This site poses a mixed chemical problem: positively charged arginines and lysines lie right beside aromatic and aliphatic side chains, so a binder meets charged and oily surface together. The target is a pyocin activator PrtN family protein from Pseudomonas oryzihabitans, and the binder is a 72-residue helical minibinder. All structures and binding effects here are model predictions, and experiments might show something different.

Target sequence: MNTLDQLRRAFDTPTPTITQVREKFFPNLQTDKYLLRLIRAGKVQLKADKLWDSPKSPYVVHLTDLAAFLDARAGQHQAPTAAAPDAAA

Starting binder sequence: SNEEREAIIDRLMARVDKAVSSSKSGKEAVRRIKRLAKNYPEYKKDVYAFGIFFLGENGYHEEAEELNKEMQ

Computed backbone of the complex, before any changes:
């Protein structure tokens, strides 16, 4: 099962709110505002969109973007395959 | 004003990022975070929050947990 399929099972919507994303994946950030600041500054590579054009609209994250973000982080933390090196071939 | 406070918080976020990323150890990073918070006591919670995040991003997970306990 790929990342997007796992996220679809974990969230009951294709567009979870910033709060839902923060609580699951950024538990050390105490407020949504801190996460949104990090996104705006490019320190967290997620896209946060408003559902509608209103100050009261929640910010949401599309699951496809979240899956791409998590896959990119997993690639950074995988054990290096240099031990199965190109030179061994 | 609120806009001035937001601008200060954004600048402090950038300074915390640089302080952590330029540190050679998690202990050095924590010392720099605490010094910055001392210089900006009104924004101590913000500085600690960003510190915890950037410590984690730089692999200093034990230091992030310790700082989180202090904040709480």

Each trial edits the current lead, meaning the best binder so far, and is ranked against it.

## Trial 1: D46E and F53M

Both edits fall in binder helix 3. D46 hydrogen bonds to target Y34, while F53 rests against target F26, L29, L38 and V44. The variant ranks far lower, and the model cannot place it reliably. Losing the aromatic ring from that hydrophobic cluster is a plausible cause, though the longer acid at 46 may contribute.

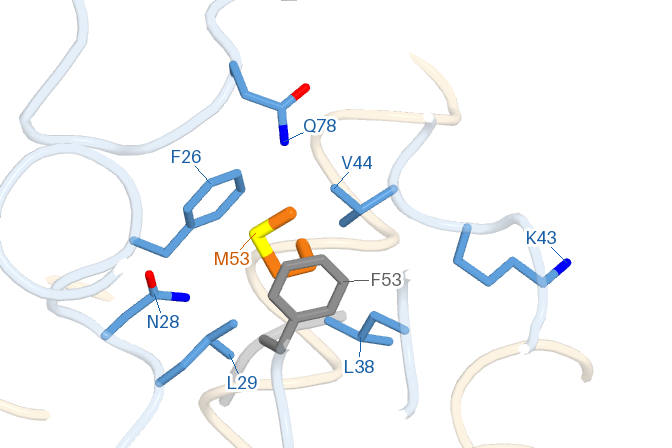
Binder edit F53M, with the old side chain gray, the new one orange, and target residues including F26, L29, L38 and V44 blue. The close-ups each come from a single predicted structure, whose polar contacts are dashed; only those that persist from model to model count as bonds in the text.

## Trial 2: M13L and A49P

In binder helix 1, M13 touches target R37 and L38; in helix 3, A49 touches target Y34. The ranking is about unchanged, so the starting design stays. Both replacements keep those contacts, L13 adds target A41, and binder K45 gains a backbone hydrogen bond with target Y34. Proline often disrupts helices but appears tolerated here.

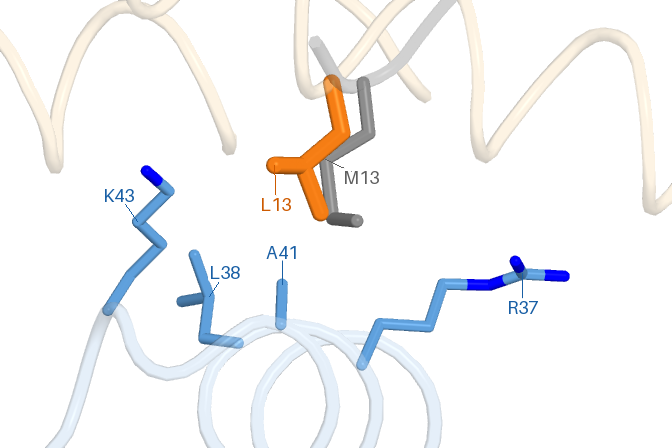
Binder edit M13L beside target R37, L38, A41 and K43.

## Trial 3: D10E

This edit lengthens binder D10, a helix 1 acid that forms salt bridges with target R37 and R40. The result ranks far lower, with no dependable binding geometry. Since the charge is preserved, the position probably needs the shorter reach of aspartate.

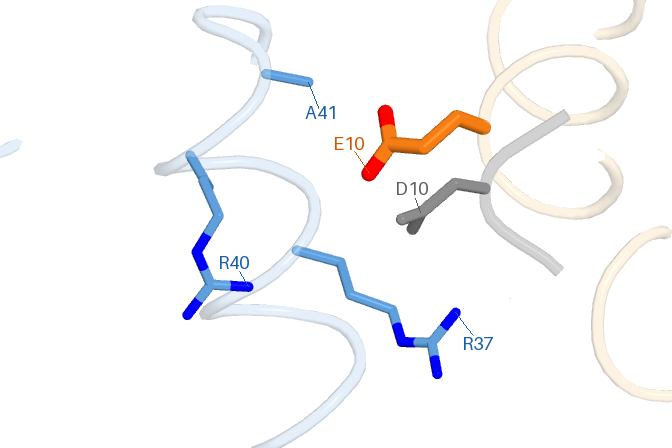
Binder edit D10E near target R37, R40 and A41.

## Trial 4: F50K and E57D

On binder helix 3, F50 lies against target Y34 and E57 pairs with target R73. Together the edits rank far lower and leave the binder's placement uncertain. Lysine brings positive charge toward an already basic surface, and aspartate may fall short of the arginine; either could be responsible.

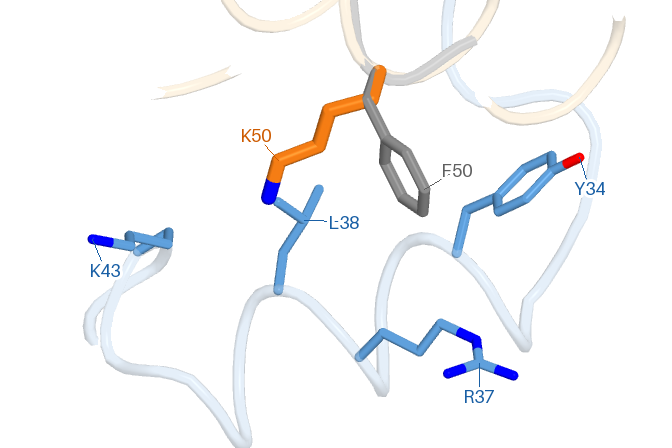
Binder edit F50K, overlaid on the earlier pose, with target Y34, R37, L38 and K43.

## Trial 5: K45F and F54D

Binder K45 only grazes target Y34, whereas F54, further along helix 3, covers target L38 and K43. This pair ranks far lower than the current lead. No convincing complex emerges, perhaps because a carboxylate is costly to bury against leucine, although the effect of K45F cannot be separated.

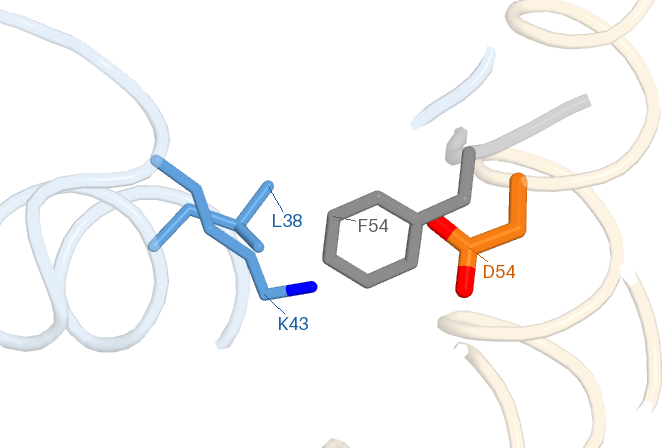
Binder edit F54D next to target L38 and K43.

## Trial 6: E6T and E57N

Two binder acids become neutral: E6 in helix 1, which bridges to target K33 and R37, and E57, the partner of target R73. The design ranks far lower and has no trustworthy docked position. Lost charge pairing is the likely reason, at either site or both.

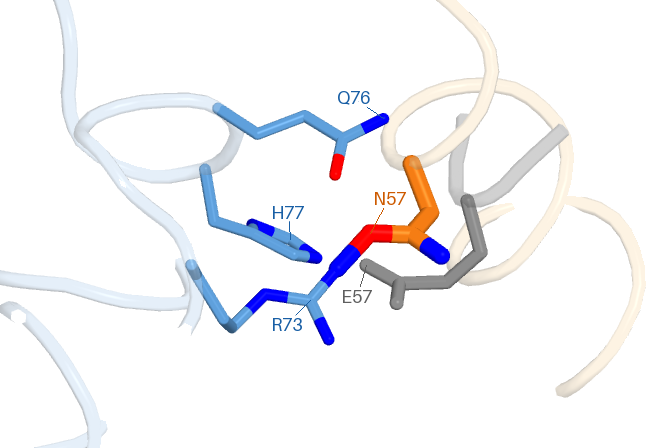
Binder edit E57N with target R73, Q76 and H77.

## Trial 7: D17L and F53L

Leucine replaces both binder D17, which pairs with target K43 from helix 1, and binder F53, which sits among the target's hydrophobic residues. The variant ranks far lower, without a reliable predicted arrangement. Leucine may fill the ring's space poorly, and the missing salt bridge could add to the cost.

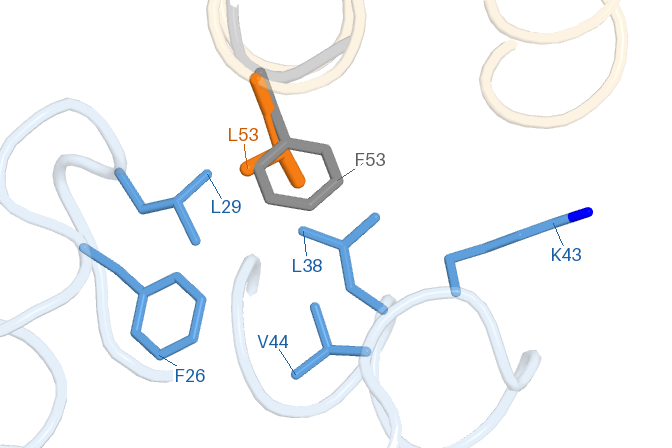
Binder edit F53L, superimposed on the earlier pose, among target F26, L29, L38, K43 and V44.

## Trial 8: I9L and G56Q

Binder I9 in helix 1 leans on target R37, and G56 in helix 3 has no lasting target contact. The combination ranks higher and becomes the current lead. The binder shifts: L9 still meets target R37, F50 now reaches it too, and Q56 brushes target N28. Better packing around the arginine may explain the gain, but neither edit can be credited alone.

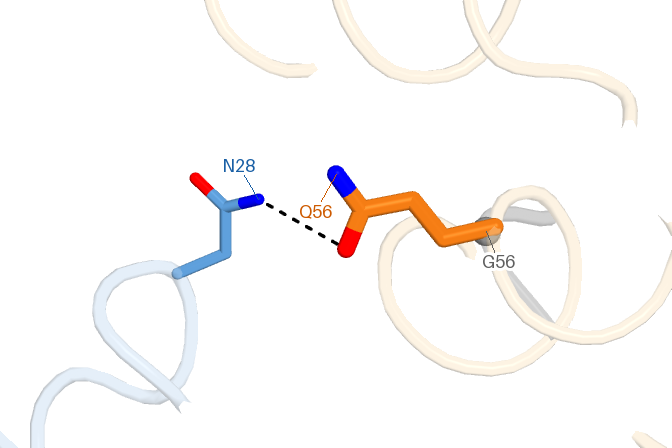
Binder edit G56Q beside target N28.

## Trial 9: A14E

Binder A14, in helix 1, makes no consistent contact with the target. With glutamate there the design ranks higher, and the edit is carried forward. E14 forms a salt bridge with target K43, suggesting that this lysine can use a second acidic partner alongside binder D17.

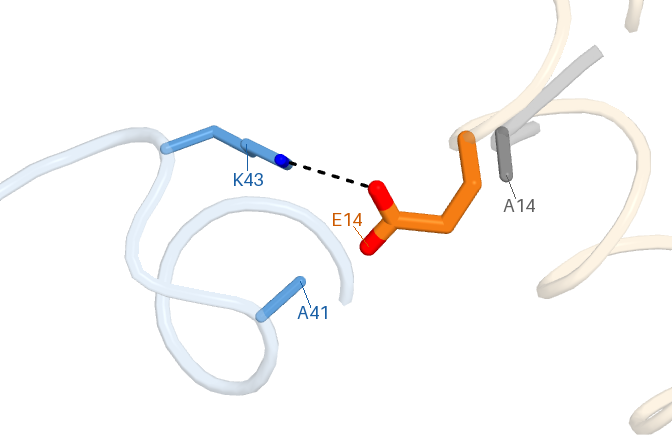
Binder edit A14E near target A41 and K43.

## Trial 10: E14L and F53Y

One edit removes the binder's new acid facing target K43; the other adds a hydroxyl to the ring touching target F26, L29, L38 and V44. The variant ranks lower. L14 hardly reaches the lysine, and Y53 loses target V44 while keeping the other contacts. The lost salt bridge probably matters, given trial 9, and the hydroxyl may also suit the oily patch poorly.

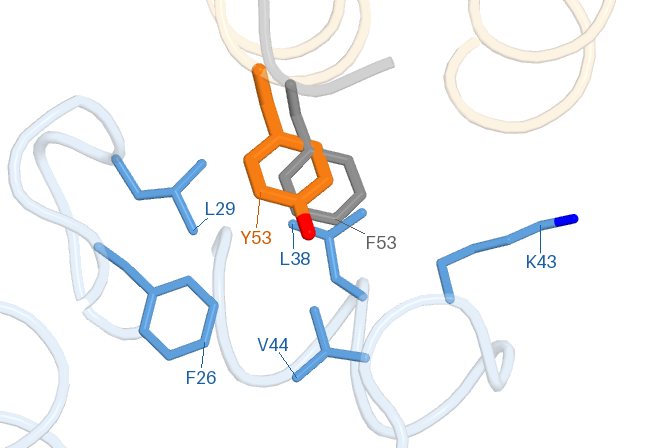
Binder edit F53Y among target F26, L29, L38, K43 and V44.

## Trial 11: Q56H

In the current lead, binder Q56 hydrogen bonds to target N28 and touches target T81. Histidine ranks about level, so glutamine stays. H56 keeps the hydrogen bond, which suggests that either polar side chain can serve and that the threonine contact adds little.

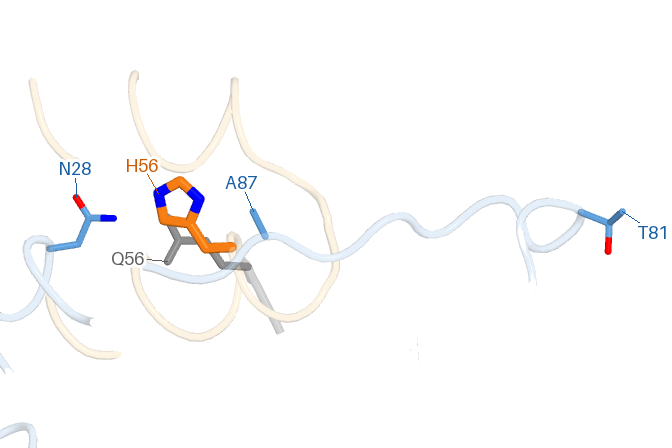
Binder edit Q56H with target N28, T81 and A87.

## Trial 12: F50E and I52N

Two hydrophobic residues of binder helix 3 turn polar: F50, lying against target Y34 and R37, and I52, against target N28. The design ranks far lower, and its position on the target becomes unclear. Glutamate could in principle pair with the arginine, but that apparently cannot replace the nonpolar packing removed by the two edits.

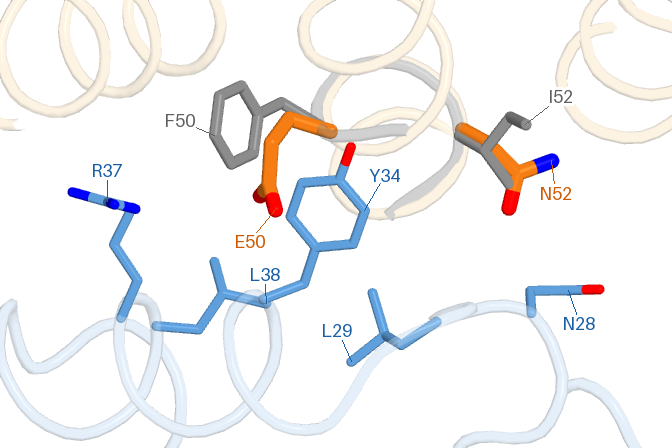
Binder edits F50E and I52N, overlaid on the earlier pose, near target N28, Y34 and R37.

## Trial 13: M13V and A49I

Binder M13 now contacts target R37, L38 and A41, while A49 touches only target Y34. This variant ranks higher and takes over as the current lead. V13 meets target R37 and K43, and I49 spreads across target L29, Q30 and Y34. Binder K45 gains a hydrogen bond to target Q30, F53 trades target L29 for K43, and Q56 loses its bond to target N28. Isoleucine may fill space that alanine leaves empty, though the edits arrive together.

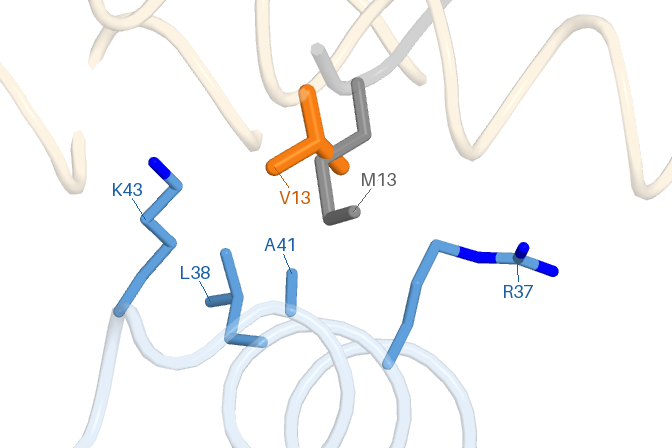
Binder edit M13V beside target R37, L38, A41 and K43.

## Trial 14: D17G and H61N

Binder D17 lies against target K43 and forms a salt bridge with it; H61, in helix 4, has no regular target partner. The variant ranks much the same and is not kept. Neither new residue holds a target contact. D17 seems dispensable here, possibly because binder E14 pairs with the same lysine.

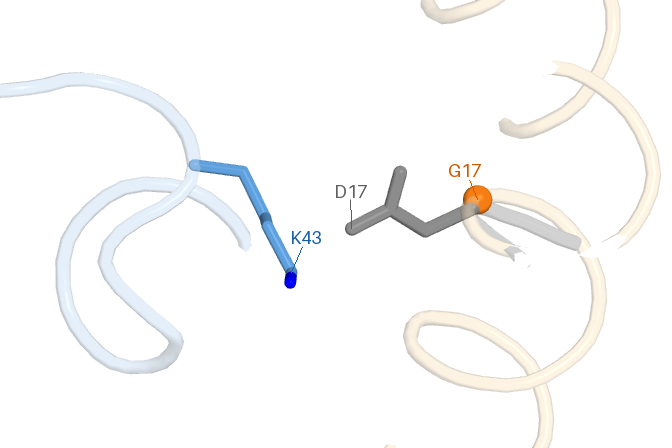
Binder edit D17G next to target K43.

## Trial 15: L9K and F53W

Binder L9 rests on target R37, and F53 contacts target F26, L38, K43 and V44. The edited design ranks far lower. K9 has no stable contact, and W53 lands on a different surface, at target T17, W52 and P58. Repulsion between lysine and arginine, an oversized ring, or both may drive the move.

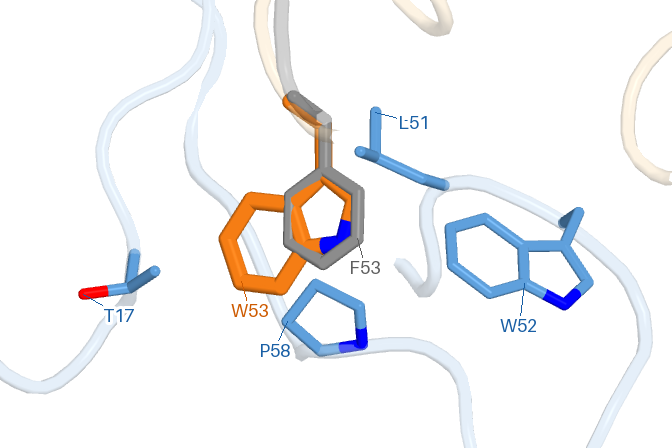
Binder edit F53W, with the old binder overlaid on the new pose, near target T17, L51, W52 and P58.

## Trial 16: L9I and V13M

Binder L9, touching target R37, and V13, touching target R37 and K43, return to their starting identities. The ranking holds about steady, and the current lead is retained. I9 keeps the arginine contact, and M13 meets target R37, L38 and A41. This hints that G56Q and A49I matter more to the earlier gains, although the two reversions could offset each other.

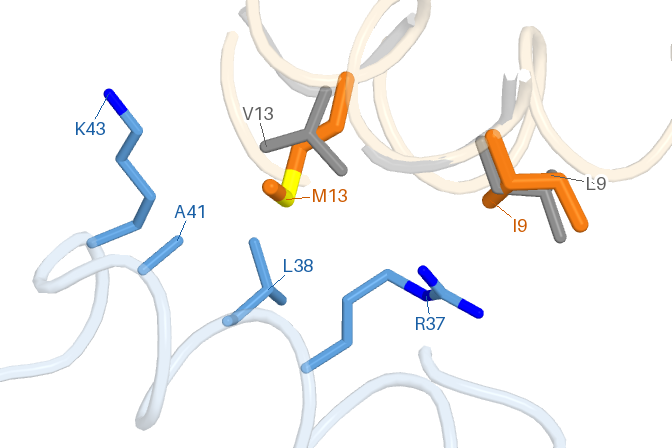
Binder edits V13M and L9I with target R37, L38, A41 and K43.

## Trial 17: V13F and N58L

Binder V13 sits against target R37 and K43, while N58 in helix 3 lacks a persistent contact. The pair ranks far lower. F13 adds target L38 and A41, and L58 finds no steady partner. However, target R37 loses its backbone hydrogen bond with binder E6 and its packing with binder L9, and the bridge from binder E14 to target K43 breaks. The bulky ring may be wedging helix 1 out of place.

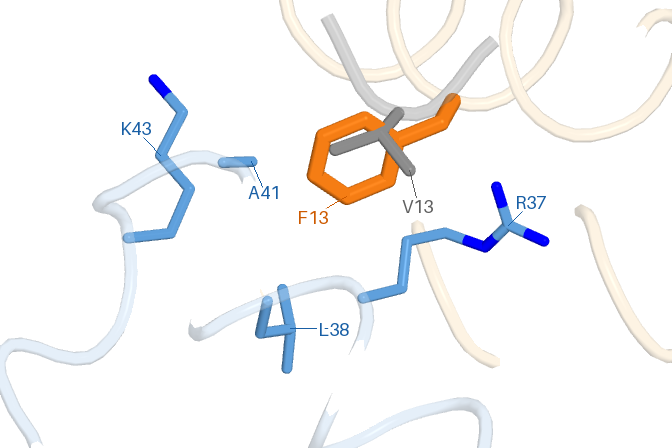
Binder edit V13F among target R37, L38, A41 and K43.

## Trial 18: I52L

Binder I52, which touches target N28, is exchanged for its isomer. The two designs rank about equally, and isoleucine stays. L52 makes the same contact, so the branching of this side chain seems unimportant.

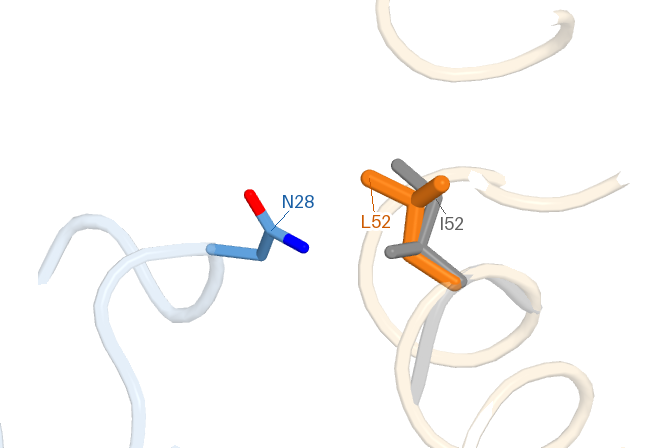
Binder edit I52L, with the old binder superimposed on the new pose, beside target N28.

## The final design

The best design overall comes from trial 13 and carries I9L, M13V, A14E, A49I and G56Q. It ranks far higher than the start, and its interface is predicted with confidence.

Final binder sequence: SNEEREAILDRLVERVDKAVSSSKSGKEAVRRIKRLAKNYPEYKKDVYIFGIFFLQENGYHEEAEELNKEMQ

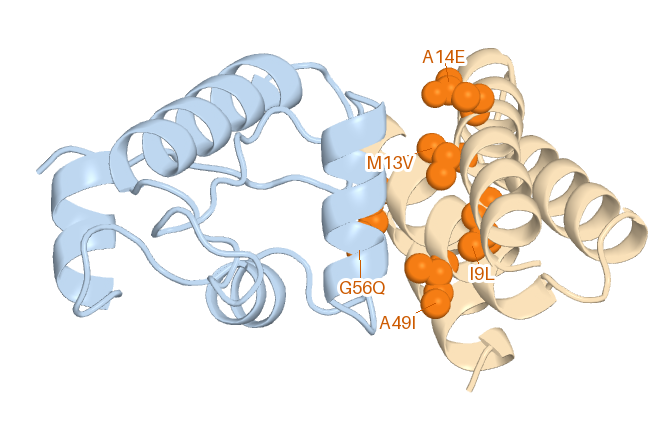
The whole final complex, with the target pale blue, the binder pale orange, and side chains that differ from the start as orange spheres.

## What this target wants

The predictions favor a hydrophobic face on binder helix 3, supported by acids that meet the target's basic residues. Binder F50, F53 and F54 cover target F26, Y34, L38 and V44, and I49 extends the patch toward target L29 and Q30. Every variant replacing one of these phenylalanines ranks lower, though each also carries a second edit.

Among the binder's acids, the favored arrangement has E6 facing target K33 and R37, aspartate specifically at 10 facing target R37, E14 facing target K43, and E57 facing target R73. With E14 present, binder D17 appears optional. Moderately sized nonpolar side chains suit binder positions 9, 13 and 52, and glutamine or histidine suits 56.

Largely on the evidence of paired edits, the predictions argue against lysine near target R37, charges in place of the binder's contacting phenylalanines, and extra bulk such as phenylalanine at binder position 13 or tryptophan at 53.